# Shaping a minibinder against GldH

The binder covered two neighbouring surfaces of GldH, a gliding motility lipoprotein from Candidatus Peregrinibacteria: an exposed strand edge and a largely hydrophobic sheet face bordered by charged loops. All structures and binding effects here were computed, so experiments might tell a different story.

Target sequence: MRKLLPVLLMVSGILLSACGKEPEEFPAGTTREDWTEQIDIAMPDGKEITDRVHGKELWFAIAPIYAVSEEPANGVTQAHFFEDGTYLHNLKVNVTRNEESFFYEGWVAKSGDPSEWVSLGHLSSHFGDARHGVQFREKQALRGYLQVKVTRERDDGDPLPGLLLAEGTLKVTERP

Starting 67-residue minibinder: MEKYEYEFEFKSDGNVEIAIEVALELIEILAEYRALFDPGKEYEYTAIIKYDSEKKAFDITIYEEEL

The two are predicted to dock like this:
Amino acid sequence: MRKLLPVLLMVSGILLSACGKEPEEFPAGTTREDWTEQIDIAMPDGKEITDRVHGKELWFAIAPIYAVSEEPANGVTQAHFFEDGTYLHNLKVNVTRNEESFFYEGWVAKSGDPSEWVSLGHLSSHFGDARHGVQFREKQALRGYLQVKVTRERDDGDPLPGLLLAEGTLKVTERP
Amino acid sequence: MEKYEYEFEFKSDGNVEIAIEVALELIEILAEYRALFDPGKEYEYTAIIKYDSEKKAFDITIYEEEL
């Protein structure tokens, strides 16, 4: 009696071995050695957008944002520069919500000297969760500012950058 | 037929789910950009996500191909 039931479970295990092709499944939370995956997307949503207030786009850049401290952070950022001289930067970062006396600030930089960083502004937690963002728009030439930084600032009036939490490097695409 | 390639480095302790989420968000940005500035054109996206355990970073390559 008892032997027959375990044998049936073993047969099911054999059928699972035929699923050796399961490498296409993503191992959640894995911190293994080298790993590779491919994702194909035929068509994300989004068709035509007609609003072109600033004229032709001259260049565009995007990057992932990643943590550089022990605090978790991840996100994406994008920059656009237009014929009319407008620079537009949209920074989105998932970071833990701050205590009330702190805020997150975004920056773009050409160098590691924090006194030369240009502020994108304070990040807002629009949804009241970890999702933070800022949109920066100015008539300003910032082409060489490819480093993006996210800091945590104390609300004490000090204009210099605070604790660096996350960063990324913009990859620029020229447009004809 | 236009074809574009984007390469990114994403420093990480190897969290695959976050790397996939970031790659999908990058694709979404690229697709929104194309819809805005190349109206009437459709694109296919492929993301190749590789973890390099020596660098402790994901290499994310995104191919964008006009249909």

The binder's second strand made backbone hydrogen bonds along the target's edge from Trp35 to Ile41. Its first strand and helix lay across the target's Phe60, Ile62, Pro64, Tyr66 and Val76. Each candidate added two mutations to the best design so far, which makes their individual effects hard to separate.

## The sheet face and its borders

The first candidate combined p.Glu9Met and p.Val22Ser, and predicted binding was greatly reduced. Binder Glu9, on the first strand, had only grazed target Pro64 and Tyr66, while helix residue Val22 had rested against that proline. No reliable bound arrangement emerged, though a polar serine plausibly suited this nonpolar spot poorly.

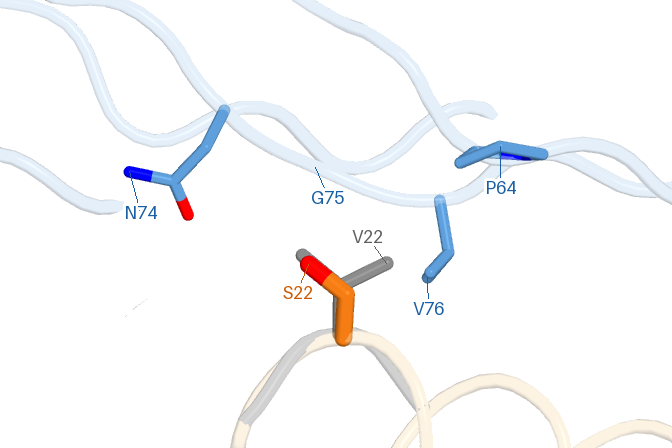
The p.Val22Ser site overlaid on the earlier pose, with the old side chain gray, the new one orange, and target Pro64, Asn74 and Val76 blue. These views use one predicted model apiece and draw its polar contacts as dashes; only those that persist from model to model count as bonds in the text.

With p.Ile29Asn and p.Ile48Val, predicted binding was also sharply reduced. The helix's Ile29 had nestled against target Phe60, Val76 and Gln78, and the second strand's Ile48 against target Gln38. The new placement was uncertain, but burying an amide among hydrophobic residues may have been costly.

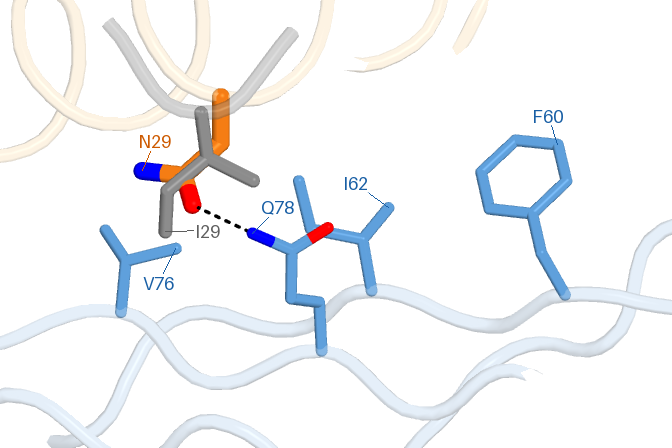
The p.Ile29Asn site with target Phe60, Ile62, Val76 and Gln78.

Pairing p.Phe8Met with p.Ile18Gln greatly reduced predicted binding. On the first strand, Phe8 had spanned target Ile62, Ala63, Pro64 and Lys171, while the helix's Ile18 had met target Asn74. Flexible methionine may have been a poor substitute for a flat ring, although there was no dependable complex to inspect.

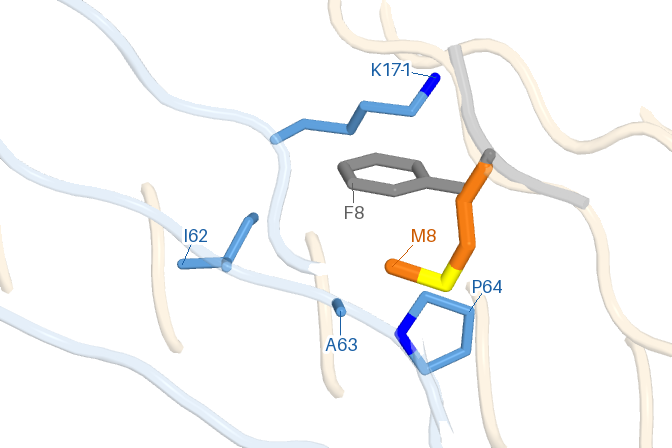
An overlay of p.Phe8Met on the earlier pose, with target Ile62, Ala63, Pro64 and Lys171.

Next came p.Phe8Trp and p.Phe10Leu, which reduced predicted binding. Binder Trp8 gained a hydrogen bond to the backbone of target Ile62 but lost touch with Lys171. Nearby Leu10 kept target Pro64 and Tyr66 but lost Asn74, and binder Ile49 left target Trp35. The added bond apparently could not offset the altered fit.

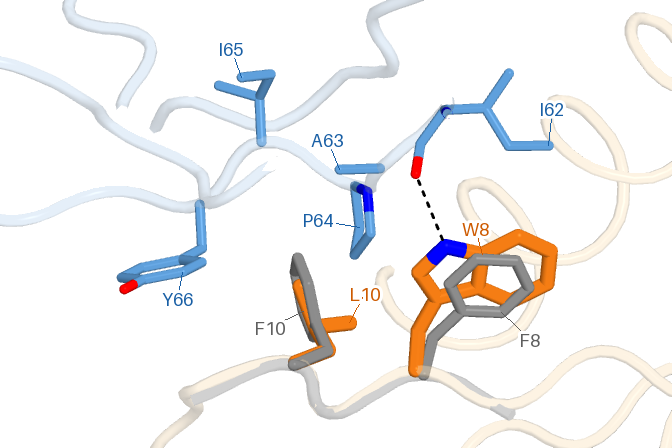
The p.Phe8Trp and p.Phe10Leu sites with target Ile62, Pro64 and Tyr66, the old binder overlaid on the new pose.

Predicted binding was heavily reduced by p.Glu17Asp and p.Glu25Pro, both in the helix. Glu17 had skimmed target Ala28 and Gly29, and Glu25 had leaned on target Val76. The candidate could not be placed reliably, perhaps because proline, lacking a backbone hydrogen to donate, disturbed the helix.

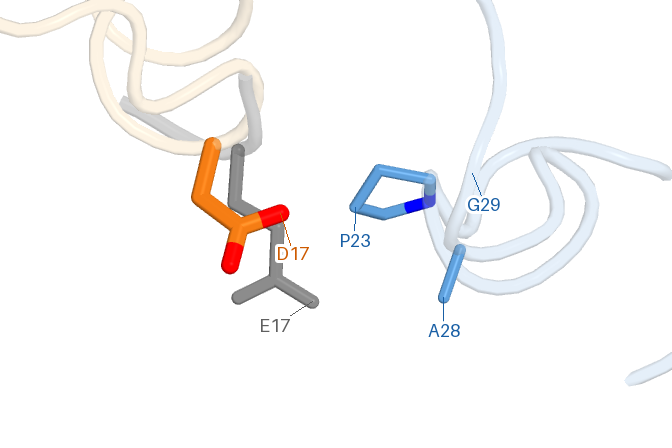
The p.Glu17Asp site with target Pro23, Ala28 and Gly29.

## The loops and the strand edge

The candidate carrying p.Lys11Pro and p.Leu36Tyr improved predicted binding and replaced the starting binder as the best design so far. On the first strand, Pro11 met target Tyr66 as lysine had, and late in the helix, Tyr36 kept leucine's contact with target Ile49. Binder Ile48 lost target Gln38. These contacts did not explain the gain, though a stiffer strand or a broader aromatic surface might.

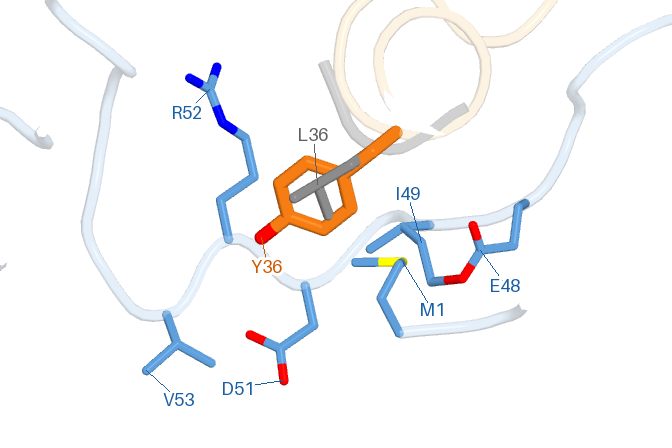
The p.Leu36Tyr site with target Glu48, Ile49, Asp51 and Arg52.

On that background, p.Gly14Pro and p.Tyr36His greatly reduced predicted binding. Gly14, in a binder loop, had shared a backbone hydrogen bond with target Thr31, and Tyr36 had covered target Ile49. With no trustworthy pose, both a distorted loop and histidine's smaller, more polar ring remained possible causes.

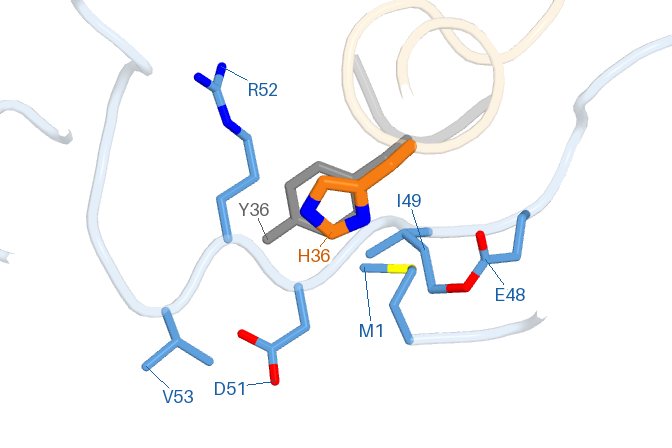
An overlay of p.Tyr36His on the earlier pose, with target Ile49, Asp51 and Arg52.

Two second-strand mutations, p.Lys50His and p.Tyr51Phe, reduced predicted binding. Lys50 had lain against target Thr36, while Tyr51 had touched target Thr31 and Trp35 and paired with the latter's backbone. The binder now sat differently, with His50 just brushing target Pro6 and Phe51 lacking a stable partner. These side chains may have helped hold the strand in place.

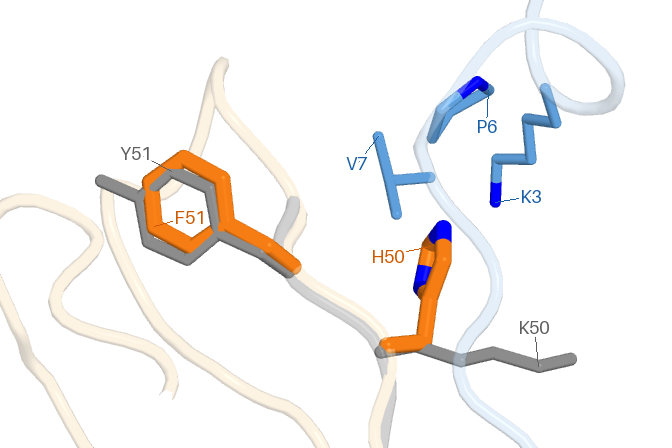
The p.Lys50His and p.Tyr51Phe sites with target Lys3, Pro6 and Val7, the old binder overlaid on the new pose.

## Around the target's Ile62 and Pro64

With p.Glu7Gly and p.Ile29Tyr, predicted binding was strongly reduced. On the first strand, Gly7 preserved the backbone hydrogen bond to target Lys171. Tyr29 kept target Val76 and Gln78 and traded Phe60 for Ile62, Thr77 and Lys92, while binder Tyr36 gained a hydrogen bond to target Asp51. The contacts gave no clear reason, but the ring may have been too bulky, or glycine may have loosened the strand.

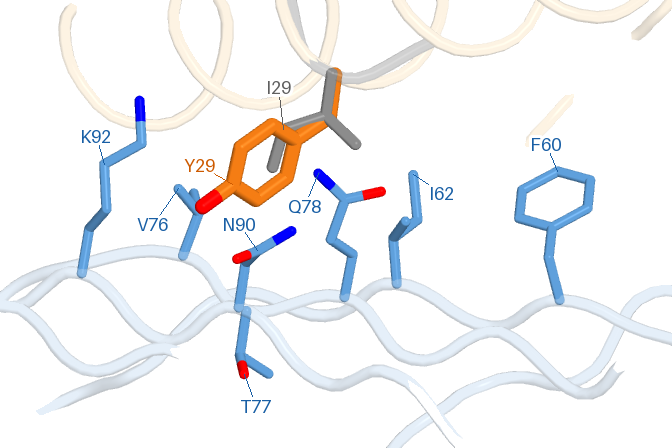
The p.Ile29Tyr site with target Phe60, Ile62, Val76, Gln78 and Lys92.

Combining p.Asp13Asn and p.Val22Ala reduced predicted binding. Binder loop position 13 stayed at the fringe of target Thr30 and Thr31, whereas Ala22 scarcely reached target Pro64, where valine had fitted closely. Hydrogen bonds appeared elsewhere, including one from binder Glu21 to target Asn74, but seemingly did not compensate.

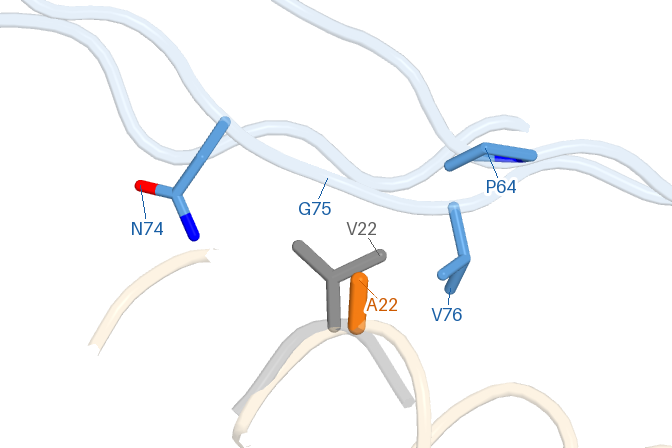
The p.Val22Ala site with target Pro64, Asn74 and Val76.

The mutations p.Phe8Leu and p.Lys41Glu left predicted binding greatly reduced, without a credible bound pose. The binder loop's Lys41 had been only marginally in contact with target Asp45 and Gly46. Losing the Phe8 ring over target Ile62 and Pro64 was a likely cause, though glutamate could also have repelled that aspartate.

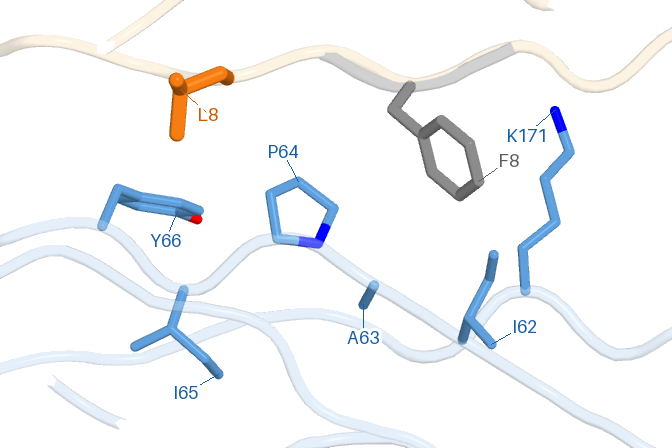
An overlay of p.Phe8Leu on the earlier pose, with target Ile62, Pro64 and Lys171.

## The paired strands and their neighbours

Predicted binding was essentially unchanged by p.Val16Leu and p.Tyr51Trp, and the pair was not kept. Early in the helix, Leu16 retained target Trp35 but exchanged valine's contacts with Gly29 and Thr31 for Glu37. Trp51 lost target Thr31 while preserving both side-chain contact and backbone pairing with Trp35, suggesting room for a larger ring.

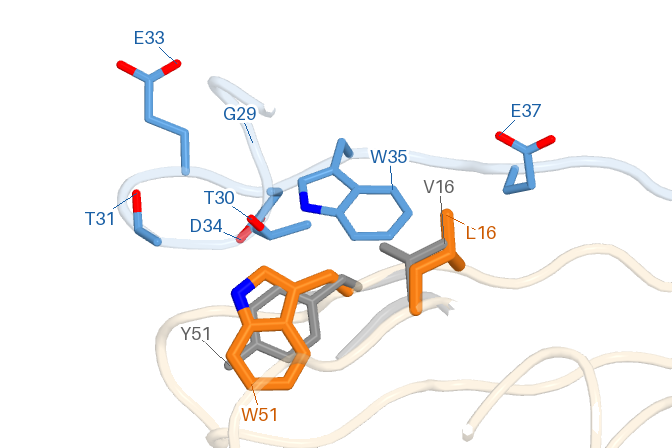
The p.Val16Leu and p.Tyr51Trp sites with target Gly29, Thr31, Trp35 and Glu37.

Introducing p.Phe10His and p.Val16Ala sharply reduced predicted binding. Phe10 had rested on target Pro64 and Tyr66, and Val16 on target Gly29, Thr31 and Trp35. Both mutations removed hydrophobic surface, which may explain why no convincing complex was predicted.

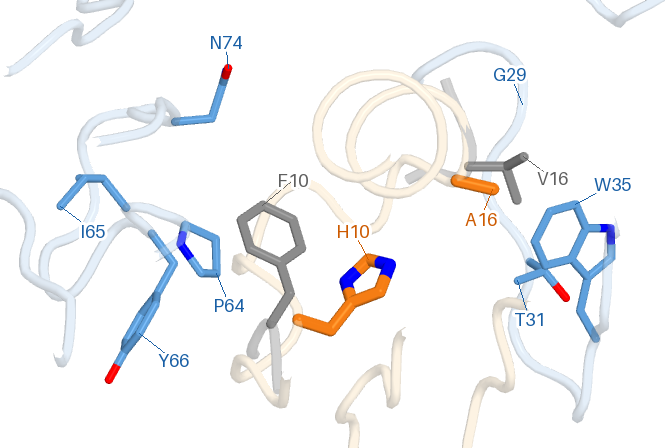
An overlay of p.Phe10His and p.Val16Ala on the earlier pose, with target Trp35, Pro64 and Tyr66.

For p.Phe10Met with p.Tyr45Trp, predicted binding was reduced. Met10 still met target Pro64 and Tyr66, and the second strand's Trp45 kept tyrosine's backbone pairing with target Ile41 and contact with Met43. Binder Val16 and Tyr51 both lost target Thr31, but contacts at the mutated sites offered no explanation.

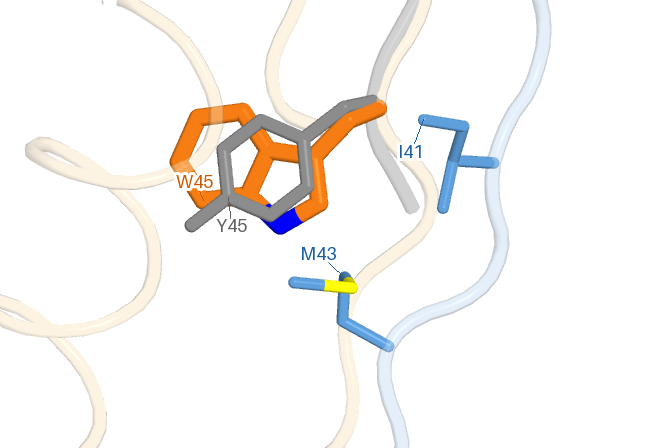
The p.Tyr45Trp site with target Ile41 and Met43.

Together, p.Ala31Leu and p.Thr46Val reduced predicted binding. The binder shifted, and the helix's Leu31 had no lasting partner where alanine had touched target Met43. On the second strand, Val46 kept target Gln38 but lacked the hydroxyl for threonine's hydrogen bond to target Asp40. Either loss could have mattered.

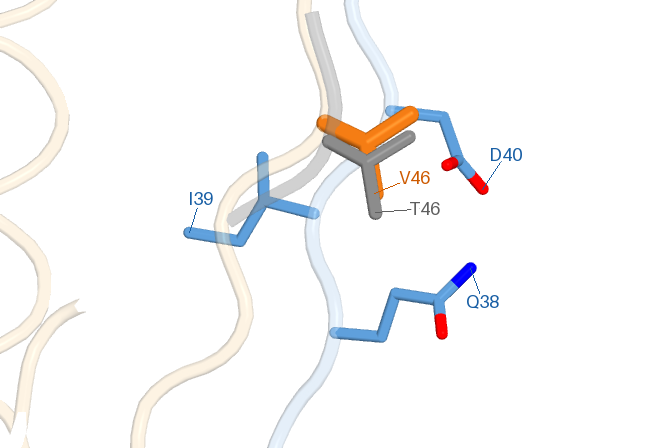
The p.Thr46Val site with target Gln38, Ile39 and Asp40.

## Near the target's Glu57 and Trp35

The candidate with p.Ile29Val and p.Tyr33Arg improved predicted binding and became the best design so far. Val29 kept target Gln78 and met Ile62 in place of Phe60 and Val76, while binder Val22 lost target Pro64. One helical turn beyond Val29, Arg33 retained tyrosine's contacts with target Glu57 and Phe60 and added a salt bridge to that glutamate. This attraction may have outweighed trading a hydrogen bond with target Arg175 for a close approach of positive charges.

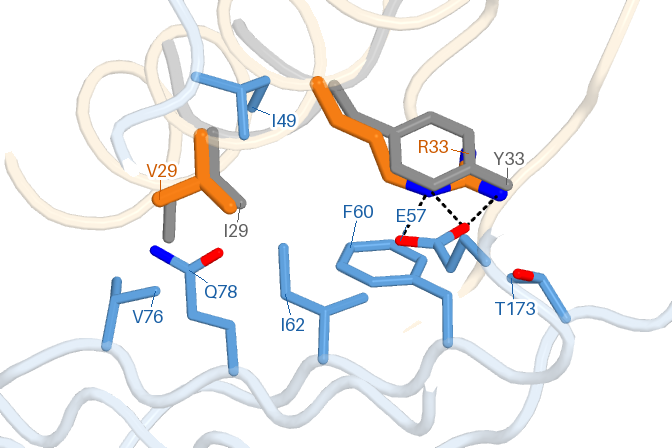
The p.Ile29Val and p.Tyr33Arg sites with target Glu57, Phe60, Ile62 and Gln78.

Adding p.Phe37Leu and p.Tyr51Trp improved predicted binding, and both were kept. Leu37, at the helix's end, stayed against target Glu57. Trp51 held target Trp35 and gained a hydrogen bond to the backbone of target Glu33. Elsewhere, binder Leu24 reached target Ile41, binder Tyr36 engaged target Gly55 and Phe82, and binder Arg33 was no longer close to target Arg175. Since Trp51 had brought no gain alongside Leu16, the benefit may have depended on its context or on the smaller Leu37 letting the helix settle.

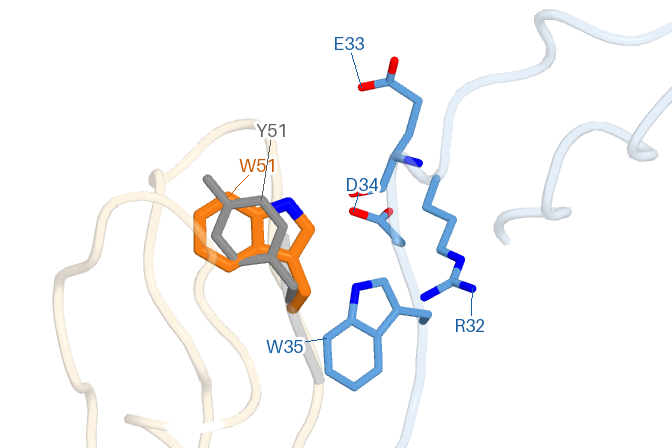
The p.Tyr51Trp site with target Arg32, Glu33, Asp34 and Trp35.

## The whole interface

The best design overall carried p.Lys11Pro, p.Ile29Val, p.Tyr33Arg, p.Leu36Tyr, p.Phe37Leu and p.Tyr51Trp. Its predicted binding was greatly improved over the start, and its interface was modelled with confidence.

Final sequence: MEKYEYEFEFPSDGNVEIAIEVALELIEVLAERRAYLDPGKEYEYTAIIKWDSEKKAFDITIYEEEL

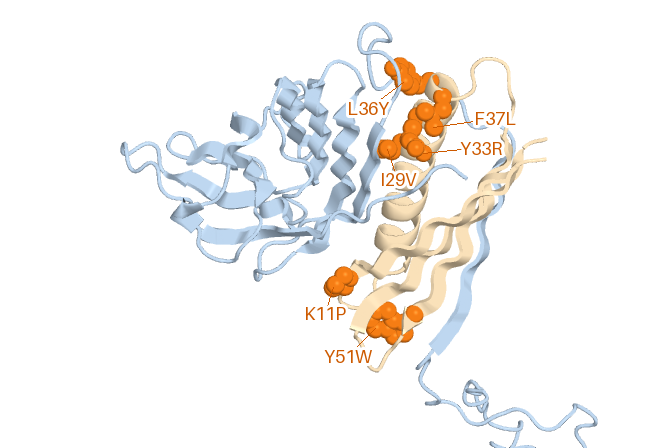
The final complex, with the target pale blue, the binder pale orange and side chains that differ from the start as orange spheres.

Along the target's Trp35 to Ile41 edge, the predictions favored a paired binder strand, with a large aromatic able to hydrogen-bond at position 51 and a threonine at 46 facing target Asp40. On the sheet face, they favored phenylalanines at binder positions 8 and 10 around target Pro64, with compact, branched hydrophobic residues at 22 and 29. Valine or leucine suited position 16 beside target Trp35. Toward the loops, the preferred helix offered Arg33 to target Glu57, followed by Tyr36 and Leu37.

With the caution that mutations always came in pairs, the predictions argued against replacing either first-strand phenylalanine, shrinking binder positions 16 or 22, or putting an amide or a bulky ring at 29. Proline was accommodated at binder position 11, but candidates carrying it at loop position 14 or helix position 25 fared much worse.